# Substitutions in a minibinder against a pyridoxamine 5'-phosphate oxidase family protein

The target was a bacterial pyridoxamine 5'-phosphate oxidase family protein.

Target sequence: MDASGPWSAERIRAHLEETVVPLRLAVLSASGHPRVVSLWYLLDEGALWCATAGTSRVARWLEREPRCGFEVARDEPPYRGVRGAGMARLGKARGEEILCRLLDRYLGSRETPLARWLLSRASQEVAIRIEPERLTSWDFSRRMRNERAALRRGSGGSNESPPPRPGRPRGGG

Starting minibinder sequence: QEEFSEEEIQELTAEQKRFLIAFLAAYLDGNSDSDDEESKKENREIKEAFEMIQQALEQMEQEQ

Modelled complex:
């Protein structure tokens, strides 16, 4: 597994463990046209695990073409994330297990009436195991953190911090 | 047969509602091509749940 960008492999893993947002998954449809879907995910055994109905389009697309891309990033500051590419494998043996763990992760419990309702549809659930082959981190939080610190220190006098310079010196500032 | 209530939906956080909207939207997009009656029934039930959650989220955001 190849990694690029500012984060170590350990920091990438921490991001994927801690960031509870839907994973954006890029797949090829039956016609070959790229599609993007959002799936709940968890990291385990070095892989990203999702669950879906075995009869779903995404399951059928990945059975035909297991190469996929993905990104995990929040849509709010600080702007940072992990994107990647890898290979998907589907299996029924762990479908309900993965769905239960996703219910805990995203809803906080697998035992509520809603969680049980979702599980009652899981007889055809498959696990999607995405084995990453490339991971790229991207991180603008240093820039965003500096702006937040500046705003906090100067809260009484609004200082609209100038954007970081685009590589040329400022004339007297 | 499992059931959930509108009250349970209302008690979810806005973030949890958004997670469910994304989860159920993927099902609706993925299941729209099926012709069998079981899949059609599931799709209707998922659509009803999706609409209930979406309405609850809109109401919460309007009240803020």
């Amino acid at each position: 597994m190849d990694a690029s960008g500012p984060w170590s492999a350990e920091r990438i893993r921490a991001h994927l463990e801690e960031t509870v947002v839907p994973l954006r998954l890029a797949v090829l449809s039956a016609s070959g046209h790229p599609r993007v879907v959002s799936l709940w995910y968890l990291l385990d055994e070095g892989a990203l695990w999702c669950a879906t109905a075995g009869t779903s389009r995404v399951a059928r697309w990945l059975e035909r073409e297991p190469r996929c891309g993905f990104e995990v990033a929040r849509d709010e500051p600080p702007y940072r994330g992990v994107r990647g590419a890898g290979m998907a494998r589907l299996g029924k043996a762990r479908g309900e297990e993965i769905l239960c763990r996703l219910l805990d992760r995203y809803l906080g419990s697998r035992e509520t009436p809603l969680a049980r309702w979702l599980l009652s549809r899981a007889s055809q659930e498959v696990a999607i195991r995405i084995e990453p082959e490339r991971l790229t981190s991207w991180d603008f939080s240093r820039r965003m953190r500096n702006e937040r610190a500046a705003l906090r220190r100067g809260s009484g006098g609004s200082n609209e911090s100038p954007p970081p310079r685009p590589g040329r010196p400022r004339g007297g500032g | 047969q499992e059931e959930f209530s509108e009250e349970e939906i209302q008690e979810l956080t806005a973030e949890q509602k958004r997670f469910l909207i994304a989860f159920l939207a993927a099902y609706l997009d993925g299941n729209s091509d099926s012709d069998d009656e079981e899949s059609k029934k599931e799709n209707r039930e998922i659509k009803e749940a999706f609409e209930m959650i979406q309405q609850a989220l809109e109401q919460m955001e309007q009240e803020q």

All structures and outcomes were predicted by computation, not measured by experiment.

## Mutant 1: E3P

Binder Glu3, in the N-terminal loop, only grazed target Pro113 and Trp117. E3P was predicted to render the binder far less potent than the starting design, which remained the template, meaning the best design so far.

The mutant could not be placed reliably on the target. Proline restricts the backbone and may have altered the loop in this template, but such faint contacts did not explain the loss.

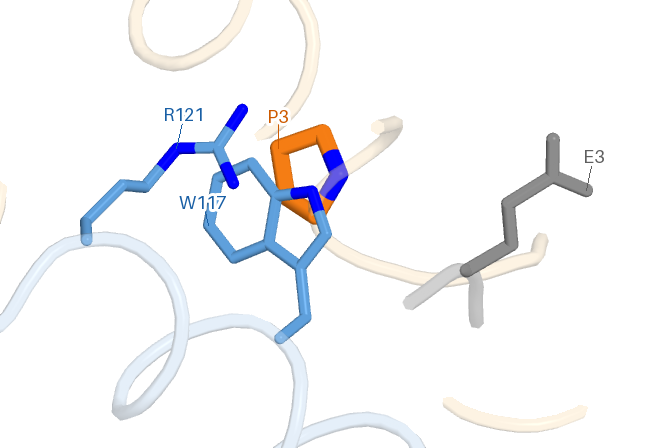
E3P overlaid on the template's pose near target Trp117 and Arg121, with the old side chain gray, the new one orange and target residues blue. Here and below, any dashes link polar atoms that lie close in one sampled model; the text follows the consensus of the predictions, so the two can differ.

## Mutant 2: L24Q

The binder was altered by L24Q in helix 2, where Leu24 lightly touched target Leu118. Its predicted grip was greatly loosened.

No dependable binding arrangement emerged. A polar amide may have been costly beside this hydrophobic part of the target.

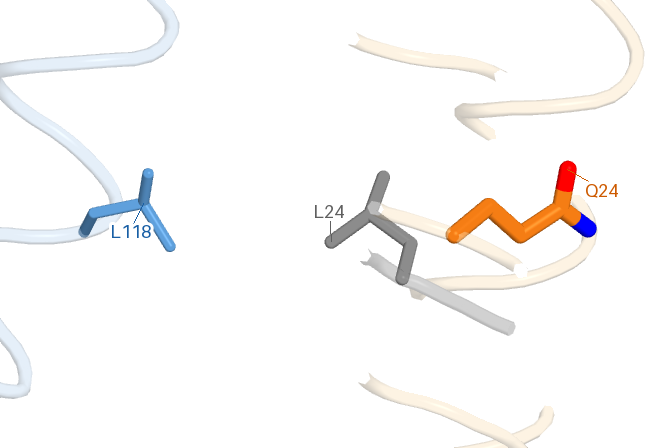
L24Q beside target Leu118.

## Mutant 3: L12Y

Binder Leu12, in the loop between helices 1 and 2, brushed target Leu114. With L12Y, the predicted association was favored over the template, and this mutant became the new template.

Tyr12 lay against target Leu107 and Leu114 and hydrogen-bonded to target Thr112, while binder Ile9 lost its contact with Leu114. Tyrosine probably suited the site by offering both a ring for the leucines and a hydroxyl for a polar neighbor.

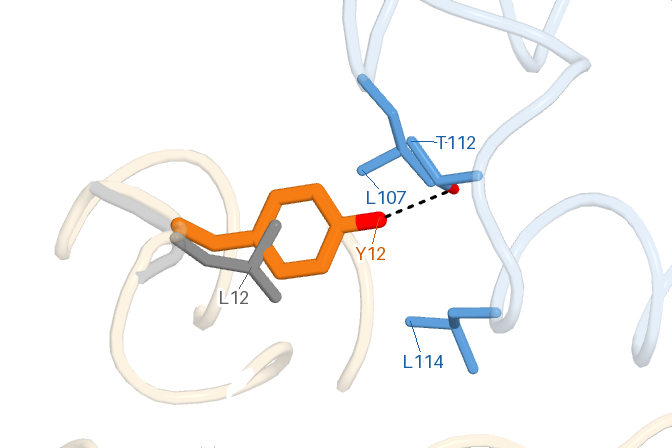
L12Y with target Leu107, Thr112 and Leu114.

## Mutant 4: E2L, L20F and E45W

Binder Glu2 rested against target Arg116, Trp117 and Ser120, forming a salt bridge with the arginine. Binder Leu20, in helix 2, contacted target Trp40, Leu107 and Leu114, and Glu45, in helix 3, paired with target Arg121. Predicted affinity following E2L, L20F and E45W turned out far lower.

The mutant's placement was uncertain. Lost charge pairs or crowding at position 20 could have been responsible, but their effects could not be separated.

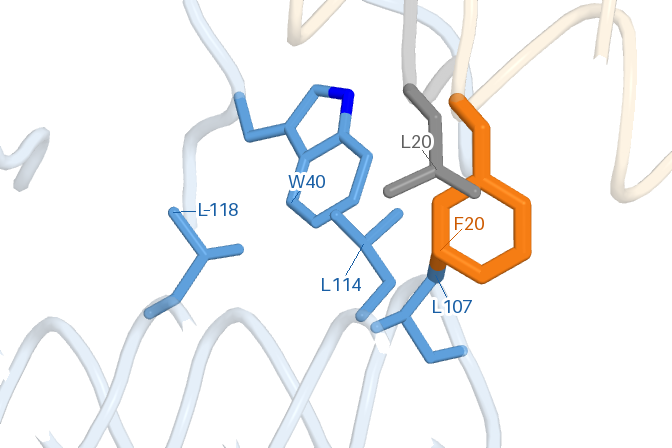
L20F among target Trp40, Leu107, Leu114 and Leu118.

## Mutant 5: E38D

Binder Glu38, in helix 3, had no lasting contact with the target. E38D was predicted to leave the binder about as potent as the template, which was kept.

Asp38 made no lasting contact either, so shortening the side chain while keeping its charge probably mattered little.

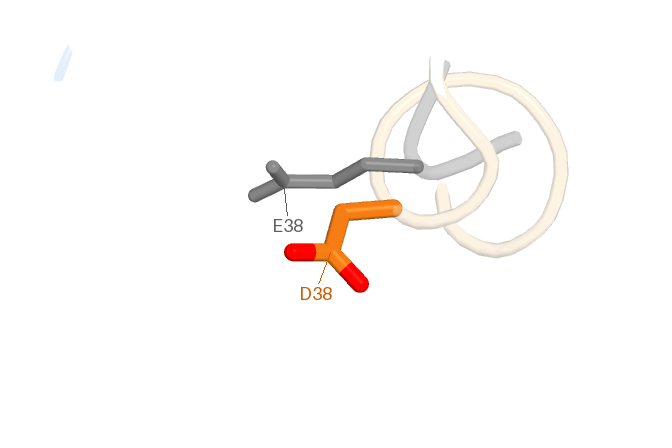
E38D, with no target residue close enough to show.

## Mutant 6: E3P, E8D and D29E

The binder was altered by E3P, E8D and D29E. Its Glu3 grazed target Pro113, while Glu8, in helix 1, contacted target Pro113 and Leu114 and hydrogen-bonded to Thr112 and the Leu114 backbone. Binder Asp29 held target Arg57 through a backbone hydrogen bond and a salt bridge. The modelled grip stayed about as it was, and the template was retained.

Pro3 still grazed target Pro113, Asp8 kept only Pro113, and Glu29 paired with target Arg35. Binder Ile46 gained contact with target Trp117 and Arg121, while binder Glu2 lost its packing. Gains may have offset losses, and Pro3 was evidently tolerable in this setting.

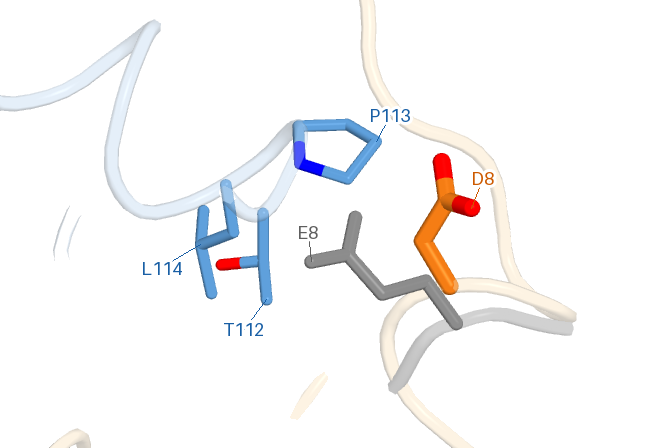
E8D with target Thr112, Pro113 and Leu114.

## Mutant 7: E3M, F19S and L20Y

Binder Phe19, in helix 2, nestled among target Val20, Val21, Pro22, Trp40 and Tyr106, its backbone hydrogen-bonded to Trp40. Binder Leu20 met target Trp40, Leu107 and Leu114, and binder Glu3 skimmed target Pro113. With E3M, F19S and L20Y, the predicted association was strongly disfavored relative to the template.

No trustworthy complex was obtained. Serine probably left the phenylalanine's site unfilled, although the other substitutions may have contributed.

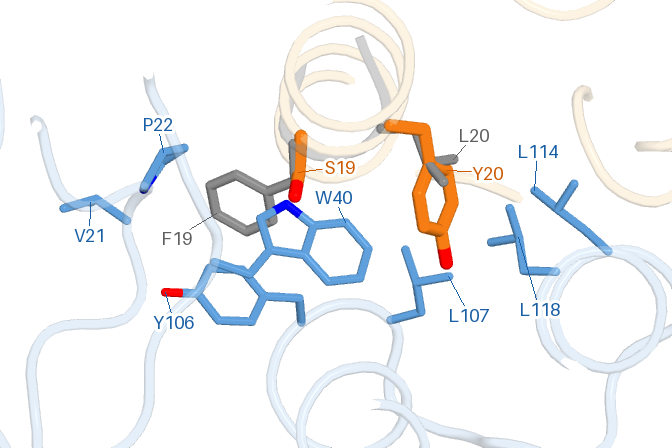
F19S and L20Y overlaid on the template's pose near target Pro22, Trp40, Tyr106, Leu107 and Leu114.

## Mutant 8: Y12H, G30P and E42K

Binder Tyr12 engaged target Leu107, Thr112 and Leu114. Gly30, in helix 2, lightly touched target Thr55, Ser56, Arg57 and Arg60, and Glu42, in helix 3, brushed target Arg121. Computed affinity following Y12H, G30P and E42K turned out much lower.

The new contacts could not be assigned with confidence. A smaller ring, a proline in a helix and a positive charge near an arginine were all plausible liabilities.

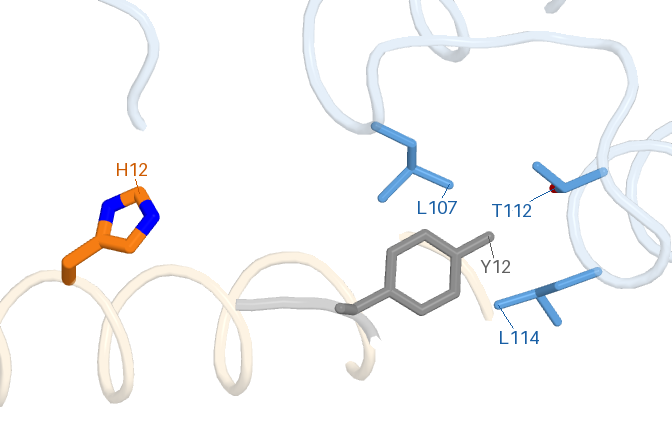
Y12H overlaid on the template's pose with target Leu107, Thr112 and Leu114.

## Mutant 9: E2D, E3G and F19Y

Binder Glu2 contacted target Arg116, Trp117 and Ser120, binder Glu3 grazed target Pro113, and binder Phe19 occupied the site around target Trp40. E2D, E3G and F19Y were predicted to render the binder less potent than the template.

Asp2 lost the Arg116 salt bridge and only skimmed target Trp117, while Gly3 made faint contacts. Tyr19 kept most of the ring's packing and hydrogen-bonded to the backbone of target Val20. The acid's shorter reach may have hurt, but so might a looser loop or the bulk of the added hydroxyl.

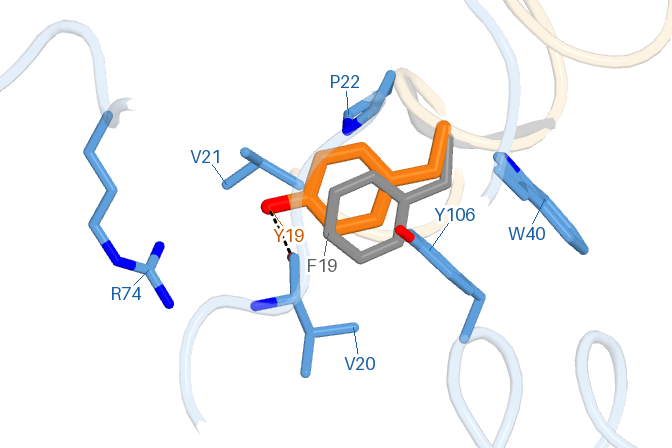
F19Y among target Val20, Val21, Pro22, Trp40, Arg74 and Tyr106.

## Mutant 10: L24Y

The binder was altered by L24Y, replacing the leucine that just reached target Leu118. Its computed grip was loosened sharply.

The prediction did not settle on a reliable complex. As with glutamine, a polar group may have been poorly accommodated here.

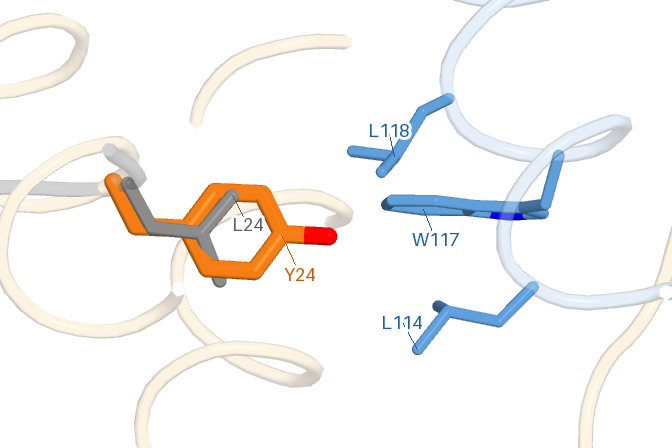
L24Y with target Leu114, Trp117 and Leu118.

## Mutant 11: F4Y, Q16V and G30E

Binder Phe4, in the N-terminal loop, covered target Pro113, Leu114 and Trp117. Gln16, in helix 2, touched target Leu107 and hydrogen-bonded to its backbone, and binder Gly30 skimmed the region around target Arg57. With F4Y, Q16V and G30E, the modelled association was heavily disfavored relative to the template.

The binding geometry was unresolved. Valine cannot form a side-chain hydrogen bond, which offered a possible cause, though no substitution was isolated.

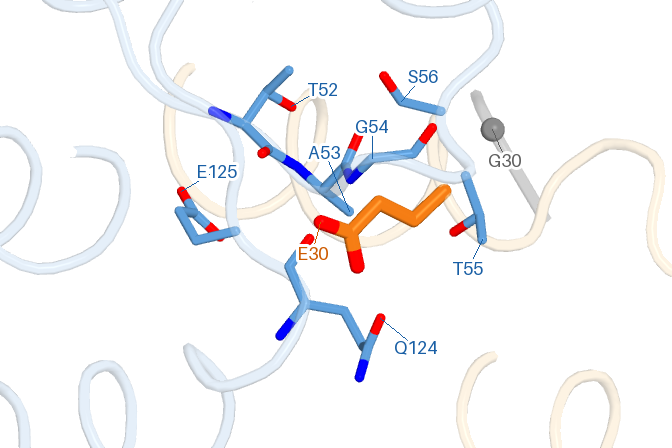
G30E overlaid on the template's pose near target Thr52 through Ser56, Gln124 and Glu125.

## Mutant 12: F4H, E15P and E42V

Binder Phe4 lay against target Pro113, Leu114 and Trp117. Glu15, in helix 2, formed a salt bridge with target Arg74, and binder Glu42 grazed target Arg121. Predicted affinity following F4H, E15P and E42V turned out far lower.

His4 kept target Leu114 and Trp117 but lost Pro113, and Pro15 had no steady partner. Val42 met target Arg121, and binder Glu45 and Ile46 reached target Trp117, while binder Glu2 and Tyr27 lost some packing. These losses, the missing salt bridge and possible helix strain from proline may have outweighed the gains.

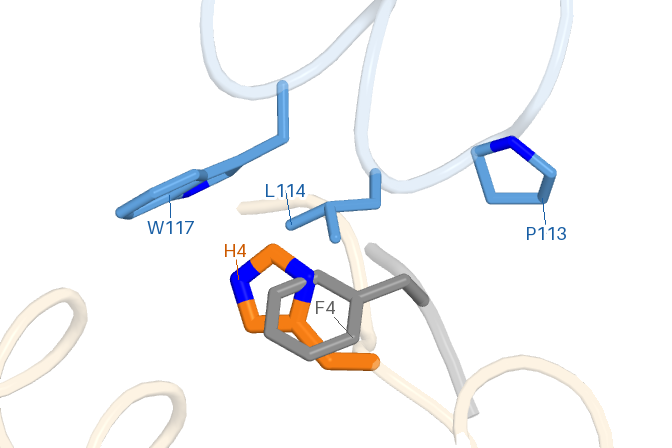
F4H with target Pro113, Leu114 and Trp117.

## Mutant 13: F23Y, Y27F and G30Q

Along binder helix 2, Phe23 contacted target Trp40, Leu99 and Leu118; Tyr27 touched target Thr52 and Ala53 and hydrogen-bonded to Glu125; and Gly30 skimmed the region around target Arg57. F23Y, Y27F and G30Q were predicted to render the binder more potent, and all three entered the template.

Tyr23 kept the same partners, whereas Phe27 had no lasting contact. Gln30 made a backbone-to-backbone hydrogen bond with target Arg57, lay against target Val58 and hydrogen-bonded to its backbone. Binder Asn31 and Ile46 gained target Ser56 and Trp117, respectively, while binder Leu20 lost target Trp40 and binder Asp29 lost its salt bridge. Anchoring by Gln30 was a plausible source of the gain, but it was not tested alone.

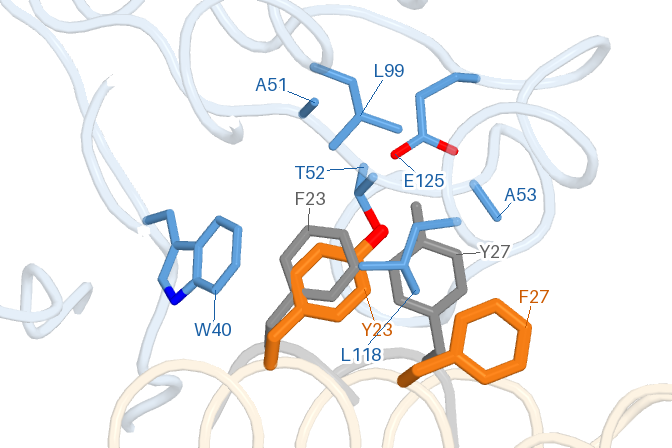
F23Y and Y27F with target Trp40, Thr52, Ala53, Leu99, Leu118 and Glu125.

## Mutant 14: Y12L, Q30W and N31T

The binder was altered by Y12L, Q30W and N31T. Its Tyr12 had engaged target Leu107, Thr112 and Leu114, while its Gln30 and Asn31 had held target Ser56 through Val58. The predicted grip was greatly loosened.

Leu12 only grazed target Leu114, which binder Ile9 regained. Trp30 brushed target Arg57, and Thr31 had no steady partner. Binder Ser32 lost its hydrogen bond to target Arg57, and binder Asp33 its salt bridges to target Arg57 and Arg60. Undoing L12Y probably compounded the disruption of this polar network.

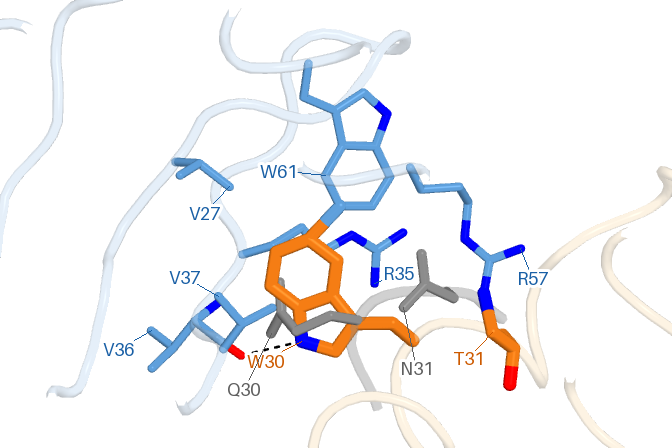
Q30W and N31T, with the template overlaid on the mutant's pose, near target Arg35, Val37, Arg57 and Trp61.

## Mutant 15: E8D, L24F and S34Q

Binder Glu8 engaged target Thr112, Pro113 and Leu114, binder Leu24 just reached target Leu118, and Ser34, in a binder loop, had no steady contact. With E8D, L24F and S34Q, the predicted association was favored over the template, and all three were carried forward.

Phe24 pressed against target Trp117 and Leu118, and binder Leu20 regained target Trp40. Asp8 kept only target Pro113, and Gln34 brushed target Thr55 and Arg60. A larger, wholly nonpolar side chain at position 24 may have helped where glutamine and tyrosine had not, although the gain belonged to the combination.

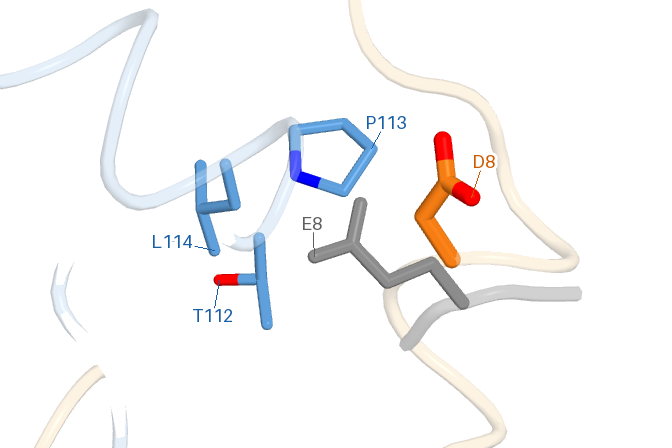
E8D beside target Thr112, Pro113 and Leu114.

## Mutant 16: F19M

Binder Phe19 now contacted target Val20, Pro22, Trp40 and Tyr106. Computed affinity following F19M turned out essentially unchanged, and the template kept phenylalanine.

Met19 exchanged target Val20 for Val21 and preserved the rest, including the backbone hydrogen bond to Trp40. A flexible side chain of similar bulk could apparently stand in for the ring.

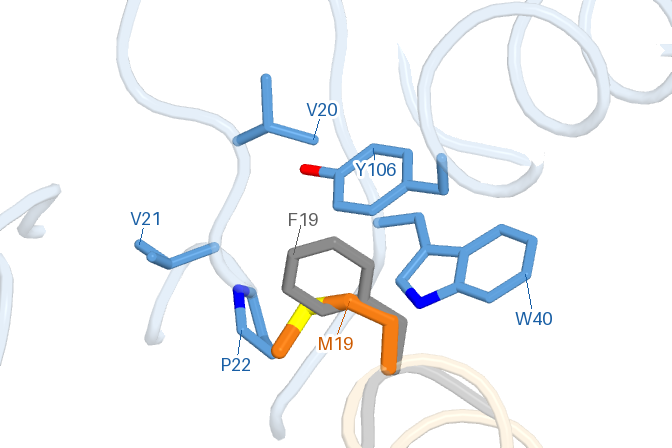
F19M among target Val20, Val21, Pro22, Trp40 and Tyr106.

## Mutant 17: E45I

Binder Glu45 formed a salt bridge with target Arg121. E45I was predicted to render the binder less potent than the template.

Ile45 met target Trp117 instead. Binder Glu3, Phe24 and Phe27 gained target Trp117, Leu114 and Arg121, respectively, but binder Glu2 lost its packing. The added contacts probably failed to repay that loss and the broken charge pair.

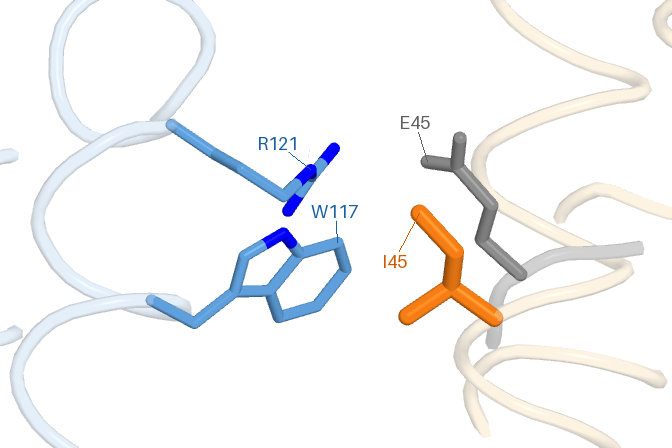
E45I with target Trp117 and Arg121.

## Mutant 18: E38D

The binder was again altered by E38D, at a position still lacking a steady target partner. Its modelled grip was kept about as it was, and the template stood.

Asp38 also stayed clear of the target, consistent with a position outside the interface.

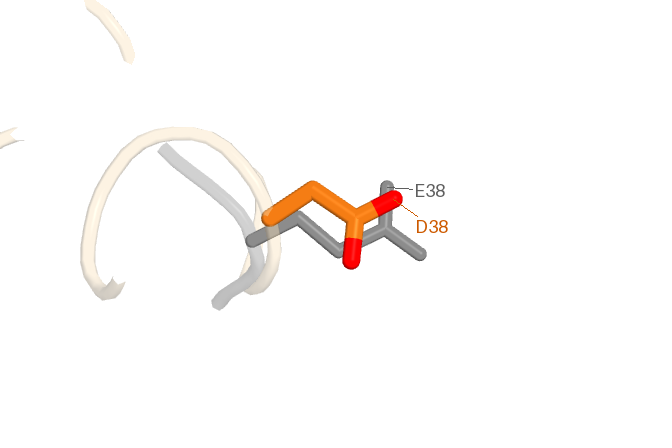
E38D, with no target residue within drawing range.

## Mutant 19: F19H, A22V and I46M

Binder Phe19 occupied the site around target Trp40, binder Ala22 grazed target Pro22, and binder Ile46 rested on target Trp117. With F19H, A22V and I46M, the predicted association was on par with the template, which was retained.

His19 lost target Pro22 but kept its other partners. Val22 reached target Pro22 and Ser38, Met46 touched target Trp117 and Leu118, and binder Glu42 lost a salt bridge with target Arg121. The extra packing may have balanced the losses.

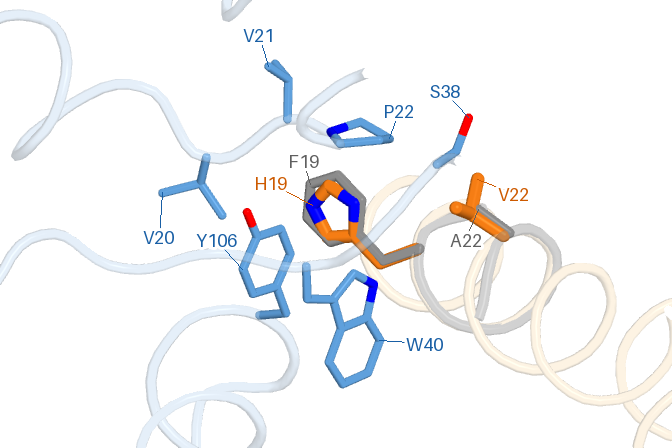
F19H and A22V with target Val20, Val21, Pro22, Ser38, Trp40 and Tyr106.

## The resulting design

Mutant 15 was the best design overall, with predicted binding far better than that of the starting design and a confidently modelled interface. It carried E8D, L12Y, F23Y, L24F, Y27F, G30Q and S34Q.

Final sequence: QEEFSEEDIQEYTAEQKRFLIAYFAAFLDQNSDQDDEESKKENREIKEAFEMIQQALEQMEQEQ

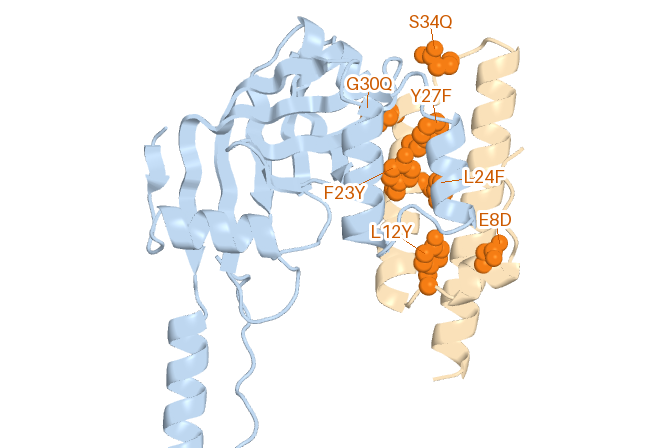
The whole final complex, with the target pale blue, the binder pale orange and side chains that differ from the start as orange spheres.

## What this target wants from a binder

The predictions favored a largely hydrophobic binder face, with Phe4, Phe19, Leu20, Tyr23, Phe24 and Ile46 covering target Trp40, Leu107, Leu114, Trp117 and Leu118. Binder position 19 accepted methionine, and histidine in combination, suggesting that suitable bulk mattered most. Position 24 fared best with nonpolar side chains. Tyrosine at position 12, combining packing with a hydrogen bond, was the only gain isolated by a single substitution.

Around that face, the favored designs kept polar anchors. Binder Gln16 and Gln30 hydrogen-bonded to the target's backbone, while acidic binder residues met target arginines: Glu2 with Arg116, Asp33 with Arg57 and Arg60, and Glu42 and Glu45 with Arg121. Of these anchors, only Glu45 was tested alone.

The predictions argued against glutamine or tyrosine at binder position 24 and against trading Glu45 for a hydrophobic residue. Evidence from combinations also cautioned against serine at 19, aromatic rings at 20, tryptophan at 30 and proline within helix 2. Proline at position 3 was harmful in one setting and tolerated in another, so each substitution is best judged together with the sequence around it.